# Fitting a minibinder to an Acinetobacter HD domain-containing protein

The binder covered a surface of loops and helices on its target, an HD domain-containing protein from Acinetobacter, where hydrophobic side chains lay among polar and charged ones.

Target sequence: MNMQQFEQCRKLIQSILENYRDIIGKDFVGYQNHCIRMAGCCLALLSQQENTIDVDVIEKIAIAAAFHDIGIWTANTIDYLEPSIPPMMAYLSVQDKAHWSDEIRVMILEHHKITTTQYPQYPLVEIFRKADLADFSLGLVRSGVPKQTIKYLKQHFPNAGFHQRLVELTLKNLPKSPLNPLPMMKW

Starting binder: GALRYYLVQVVMVLVVSGALFFERREENGGDDVIKTPADAFVARHISKETLRELVRLLKRLMQ

Predicted complex (target, then binder):
């Protein structure tokens, strides 16, 4: 993983998420660190496939990462995939980057897919799914992300209550949806 | 089908809860950290060996 590219990605994630600090509230550090760790996993996977990573790819990863779970707070729901899309689309519009919206929308909507995605036109979709699964599973399902990369990311960007919050939300949702406790997951 | 999808969800919750519990315990010098009912459940019912088996099961279910 190239550290200058990672720092560029991290800085953009932090810049975007600052606009959501009040809405995210006490969960802010946990979510921001998750986004940064997950983006680091994306860059590690891409470094195995590519000698260089385009700046547009770095920016797409940062935008997708910052928004991918934002619906937890903007819509107060554990079923957050679709609700995460409107804030992302608004950001792209303001940045005059609406031409990226189809790819980033698919990245977000598919990131909890349990099985391999089939989007050859959007190569970041599968990268993003693998990267989030690696962080979501606390590194136990690495999906090709190097163990040393996960160790580095966890050390420098600690959990700060993120996964505990997800477990709490899941348990609160369980009485409402006992046969679908993780409704954001897809086959 | 539907059973496999449900099992992935259940096993994923157990894996995440177990991994979180054991990471906190290691960070806390080997002493249990009980902040939630999920932590209490893991402390009583899920050894590290059980967690490893759950991870193996999860990987099989996701293939």
């Amino acid at each position: 993983m190239n550290m200058q590219q990672f720092e560029q990605c991290r800085k953009l994630i932090q810049s975007i998420l600052e606009n959501y600090r009040d809405i995210i509230g006490k969960d802010f550090v946990g979510y921001q660190n998750h986004c940064i760790r997950m983006a680091g996993c994306c860059l590690a996977l891409l470094s195995q496939q590519e000698n260089t990573i385009d700046v547009d790819v770095i920016e797409k990863i940062a935008i997708a990462a910052a928004f991918h779970d934002i619906g937890i707070w903007t819509a107060n729901t554990i079923d957050y995939l679709e609700p995460s899309i409107p804030p992302m689309m608004a950001y792209l519009s303001v940045q005059d980057k609406a031409h990226w919206s189809d790819e980033i929308r698919v990245m977000i909507l598919e990131h909890h897919k349990i099985t391999t995605t089939q989007y050859p036109q959007y190569p970041l979709v599968e990268i993003f799914r693998k990267a989030d699964l690696a962080d979501f599973s606390l590194g136990l399902v690495r999906s090709g992300v190097p163990k040393q990369t996960i160790k580095y990311l966890k050390q420098h960007f600690p959990n700060a209550g993120f996964h505990q919050r997800l477990v709490e939300l899941t348990l609160k949702n369980l009485p409402k949806s006992p046969l679908n406790p993780l409704p954001m997951m897809k086959w | 089908g539907a059973l496999r999808y449900y099992l992935v969800q259940v096993v994923m919750v157990l894996v995440v809860s177990g991994a979180l519990f054991f990471e906190r315990r290691e960070e806390n010098g080997g002493d249990d950290v009980i902040k939630t009912p999920a932590d209490a459940f893991v402390a009583r019912h899920i050894s590290k060996e059980t967690l490893r088996e759950l991870v193996r099961l999860l990987k099989r279910l996701m293939q």

The 63-residue binder laid its first helix across the target from W187 to K154, while its third helix met L140, L133 and I114. Throughout, residues numbered above 100 belong to the target and the rest to the binder. All structures and binding outcomes here were computed predictions, not measurements. Each step made one or two swaps in the incumbent, the best design so far, and was judged against it.

## The first helix's tip and the binder's loop

Where R4->I was made, predicted affinity was preserved. Both side chains rested against target W187, suggesting that this contact did not need a charge, although binder Y5 lost its own contact with W187. The incumbent kept R4.

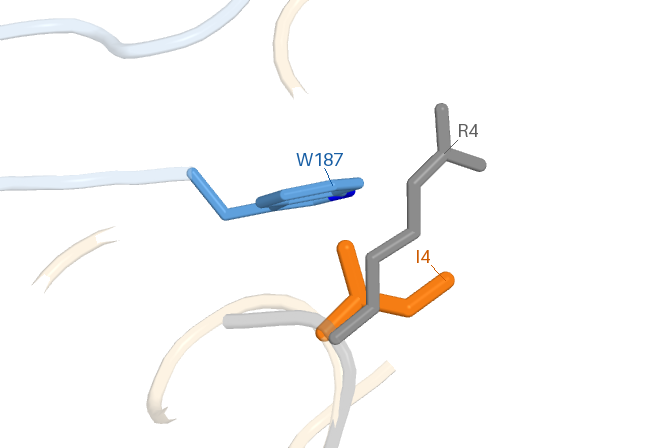
R4->I beside target W187, with the old side chain gray, the new one orange and target residues blue. The close-ups each come from a single predicted structure, whose polar contacts are dashed; a bond that most other predictions lack is treated as absent in the text.

When K35->D was introduced, modelled binding stayed about the same. This loop lysine had only grazed target Q164, and aspartate made no lasting contact. Binder R24 and T36 also let go of Q164, apparently at little cost. The swap was not retained.

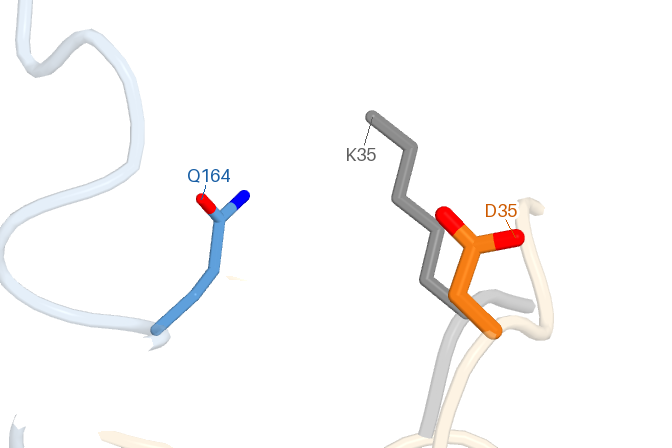
K35->D beside target Q164.

With K35->T in place, the binder was expected to bind much as before. Threonine likewise left the target, the same Q164 contacts disappeared, and binder V8 reached W187. Position 35 seemed tolerant of different charges, and lysine stayed.

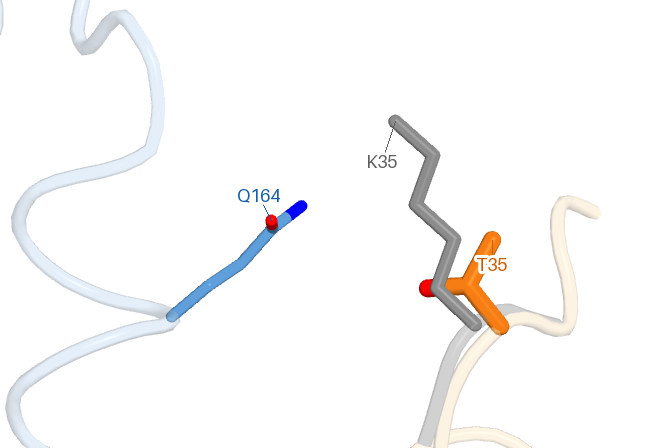
K35->T beside target Q164.

## The patches around target I114, L138 and L140

Where V8->F and M62->K were made together, predicted affinity slipped. Phenylalanine kept the first helix's contact with I114 and added W187. On the third helix, lysine retained L133 but lost I114 and sat near the positive R129. Repulsion may have contributed, but neither swap was tested alone, and both were dropped.

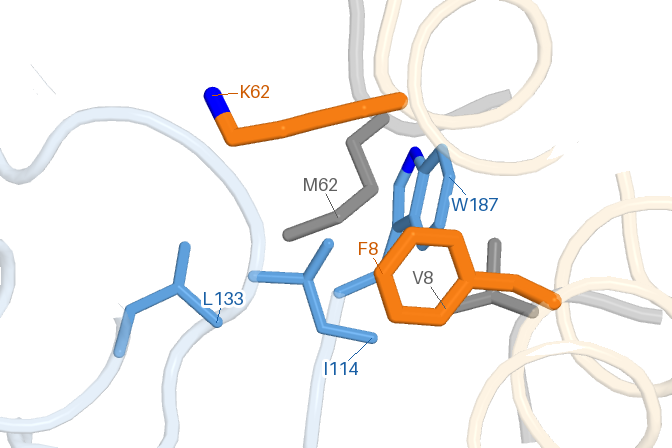
V8->F and M62->K with target I114, L133 and W187.

When V55->T entered the third helix, computed binding hardly changed. Threonine resembles valine in shape, with a hydroxyl replacing a methyl group, and it still leaned on L140. The starting design remained the incumbent.

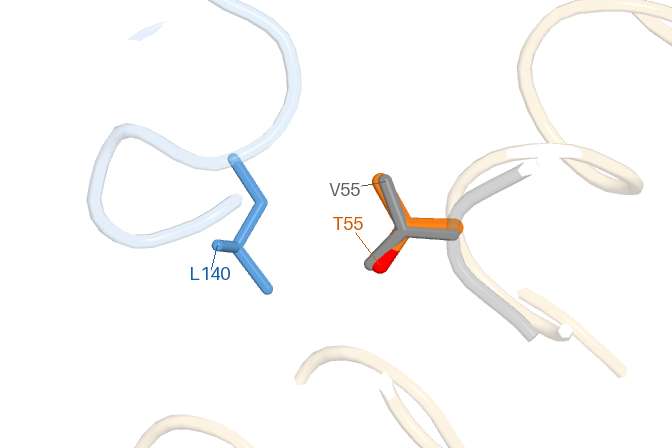
V55->T beside target L140.

With A19->V and L20->K in the first helix, the binder was predicted to bind far worse. Both original residues had touched L138, and L20 had also met H163 and Q164. The variant could not be placed reliably on the target, so crowding by valine or an unwelcome charge from lysine remained guesses. Neither was kept.

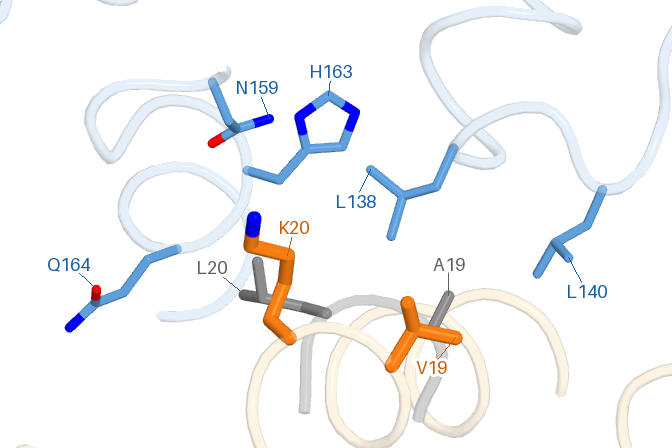
A19->V and L20->K with target L138, L140, N159, H163 and Q164.

Where V8->T was made, predicted affinity climbed, giving a new incumbent. Threonine lay against I114 just as valine had. Elsewhere, binder L51 gained L140, while Y5 lost its hydrogen bond to N180 and V16 left H163. These contacts did not readily explain the gain.

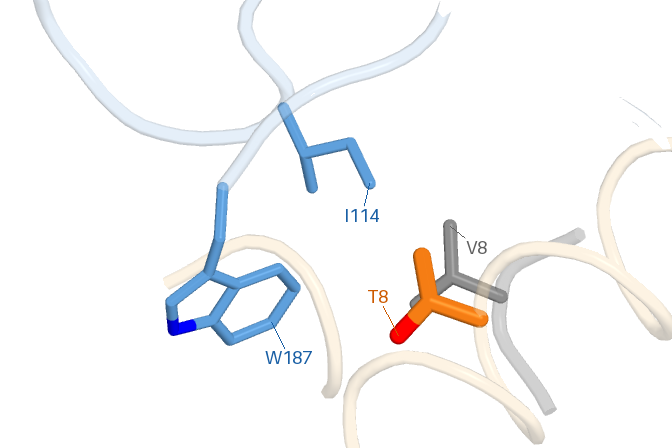
V8->T with target I114 and W187.

When L20->T and V55->T were introduced together, modelled binding improved, and both were carried forward. T20 retained H163 and Q164, and T55 retained L140. New hydrogen bonds joined binder E23 to N159 and binder K59 to the backbone of L140. Because V55->T had been neutral earlier, a smaller, polar residue at position 20 seemed the likelier contributor, though that swap was never isolated.

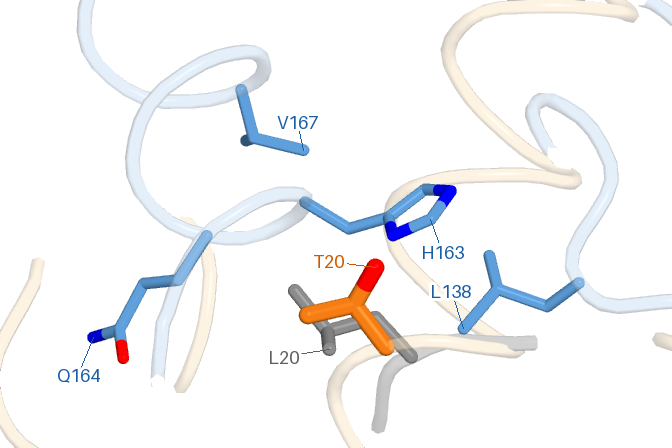
L20->T with target L138, H163, Q164 and V167.

With A38->Y and K59->F in place, the binder was expected to bind worse. On the second helix, tyrosine settled against V167 and L171, which alanine had scarcely reached. Phenylalanine kept V141 but could not reproduce lysine's hydrogen bond to the L140 backbone. That loss might have outweighed the added packing, or tyrosine might have been too bulky. The pair was discarded.

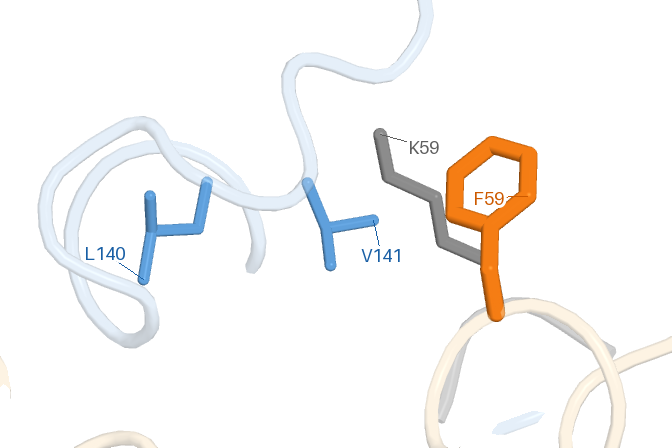
K59->F with target L140 and V141.

Where A19->I was made, predicted affinity fell sharply. Isoleucine touched L140 as well as L138, but further along the helix T8 lost I114, Q9 lost its packing with N180 and M12 lost L182. A bulky, branched residue may have wedged the helix out of position, which would also fit the earlier result involving valine. Alanine stayed.

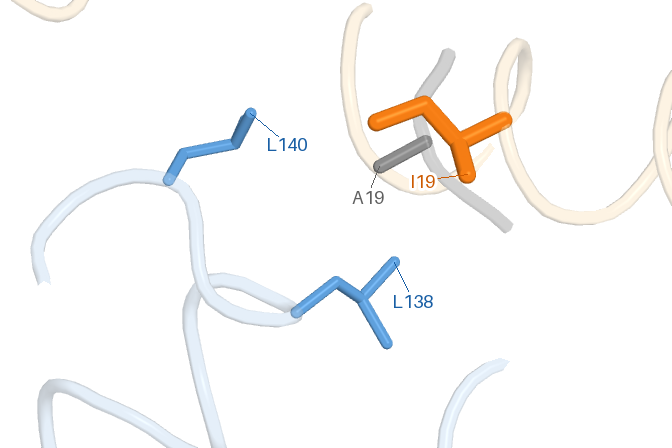
A19->I with target L138 and L140.

When L58->Q entered the third helix, computed binding weakened greatly, and the swap was dropped. Leucine had merely brushed V141, and glutamine had no stable partner on the target. So small a contact could hardly explain the result; leucine may instead have supported the binder's own hydrophobic core.

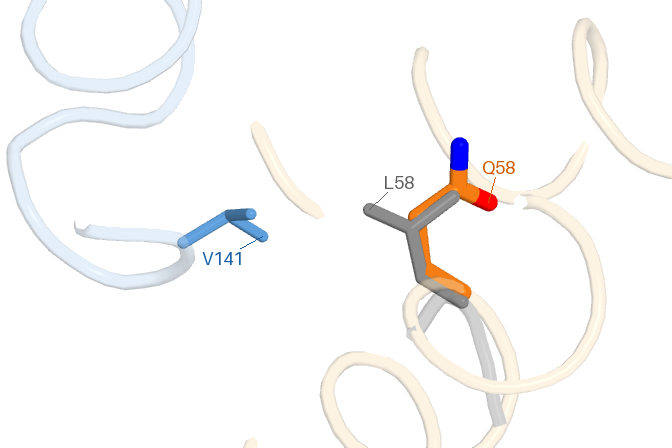
L58->Q beside target V141.

## Along the first helix, from target K186 to K154

With Y5->L and V13->F in place, the binder was predicted to bind better and became the incumbent. Leucine kept I114 and K186 but gave up W187 and the hydrogen bond to the M185 backbone, which binder Q9 now engaged. Phenylalanine exchanged valine's contact with L182 for V167, T170 and L171, a largely nonpolar patch suited to an aromatic ring. Either swap, or both, could have supplied the gain.

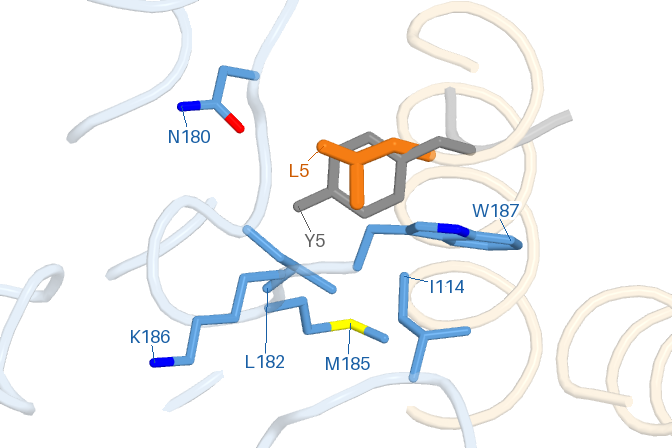
Y5->L with target I114, N180, L182, M185, K186 and W187.

Where E23->K was made, predicted affinity declined. Glutamate had formed a salt bridge with K154 and a hydrogen bond with N159, whereas lysine held on to nothing. Reversing the charge opposite a target lysine was the likely cause, and E23 remained.

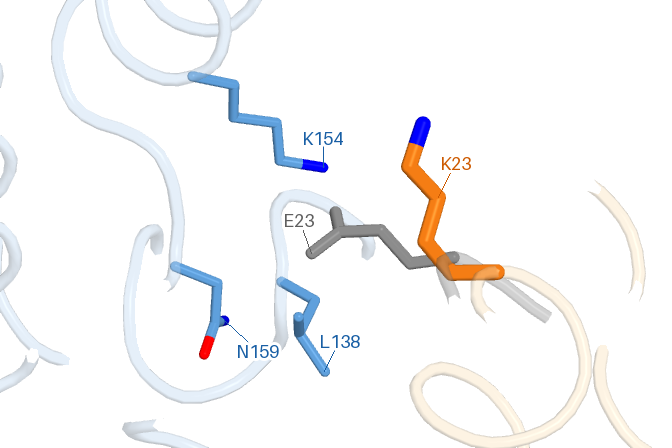
E23->K with target L138, K154 and N159.

When T20->D was introduced, modelled binding stayed about level. Aspartate kept H163 but left Q164, and the hydrogen bonds from E23 to N159 and from R24 to Q164 disappeared, while V16 regained H163. The position appeared to accept either small polar residue, and the incumbent kept threonine.

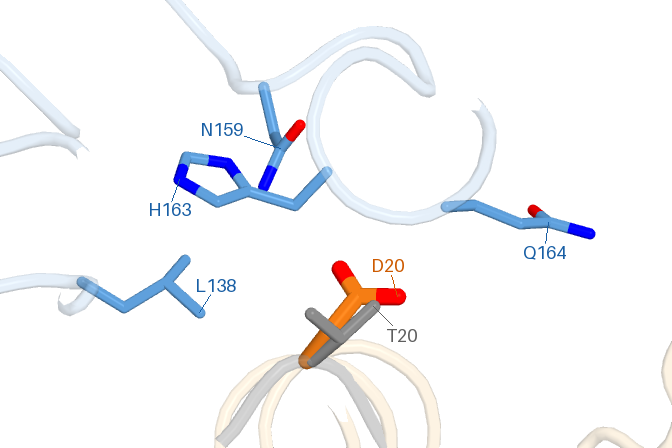
T20->D with target L138, N159, H163 and Q164.

With Q9->N and K59->Q in place, the binder was expected to bind less well. The shorter asparagine preserved hydrogen bonds to N180 and the L182 backbone but lost all contact with M185. Q59 still touched V141. Lost reach at position 9 was a plausible explanation, although removing the charge at 59 could also have mattered. Neither swap was adopted.

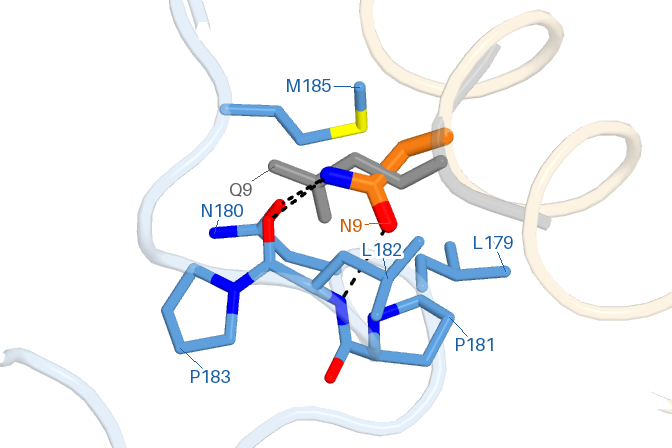
Q9->N with the target loop including N180, P181, L182 and M185.

Where L5->R and L51->Y were made, predicted affinity dropped steeply. Arginine reached W187 and hydrogen-bonded to the M185 backbone, but abandoned I114 and brought a positive charge near K186. On the third helix, tyrosine met L140 as leucine had. Repulsion, added bulk or both may have been responsible, and the incumbent stood.

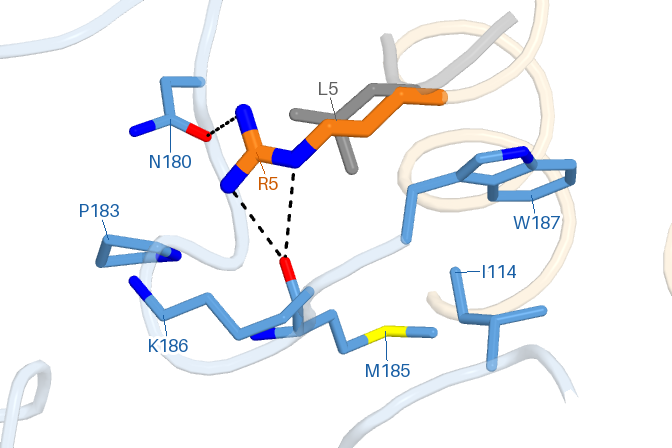
L5->R with target residues including I114, M185, K186 and W187.

When Q9->Y and E23->L were introduced, computed binding weakened severely, and no trustworthy arrangement of the complex emerged. Q9 had hydrogen-bonded to N180 and the backbones of L182 and M185, while E23 had paired with K154 and N159. Replacing polar anchors toward both ends of the helix probably unseated it, though their separate shares were unknown. Both swaps were rejected.

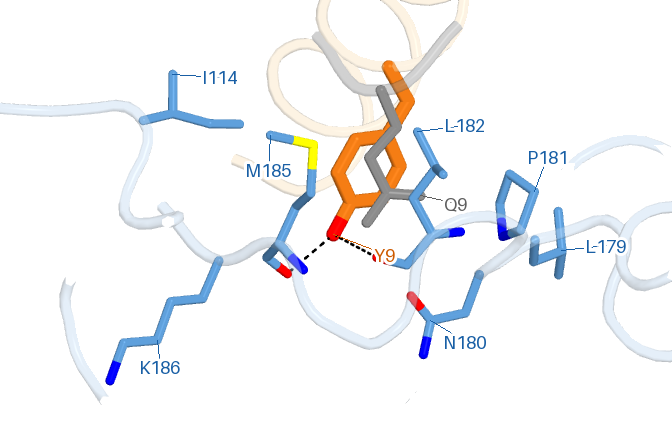
Q9->Y with target residues including N180, P181, L182 and M185.

## The interface as a whole

The best design carried Y5->L, V8->T, V13->F, L20->T and V55->T. It was predicted to bind far better than the starting design, with a confidently modelled interface.

Final binder: GALRLYLTQVVMFLVVSGATFFERREENGGDDVIKTPADAFVARHISKETLRELTRLLKRLMQ

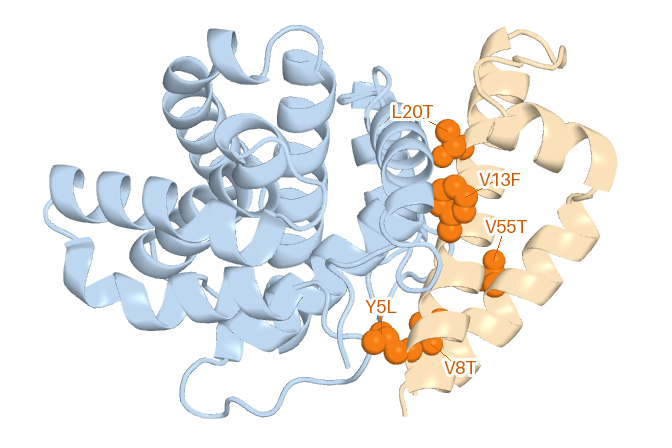
The final complex, with the target pale blue, the binder pale orange and side chains that differ from the start as orange spheres.

The predictions favored a first helix that combined hydrophobic packing with polar anchors. Binder L5 lay against I114 and K186, Y6 against L179 and P181, M12 against F136, L182 and M185, and F13 against V167, T170 and L171. Glutamine at position 9 reached the target loop's backbone, and glutamate at 23 complemented K154. Smaller residues were favored in between: threonine at 8, alanine at 19, and threonine or aspartate at 20. On the third helix, L51 and T55 covered L140, K59 met V141, and M62 met I114 and L133. Positions 4 and 35 tolerated the swaps tried.

The predictions most clearly disfavored bulk at position 19, a positive charge at 23 and a polar replacement for leucine at 58. Less certainly, because the swaps came in pairs, they argued against shortening or enlarging Q9 and against placing positive charges at 5 or 62, near target K186 and R129.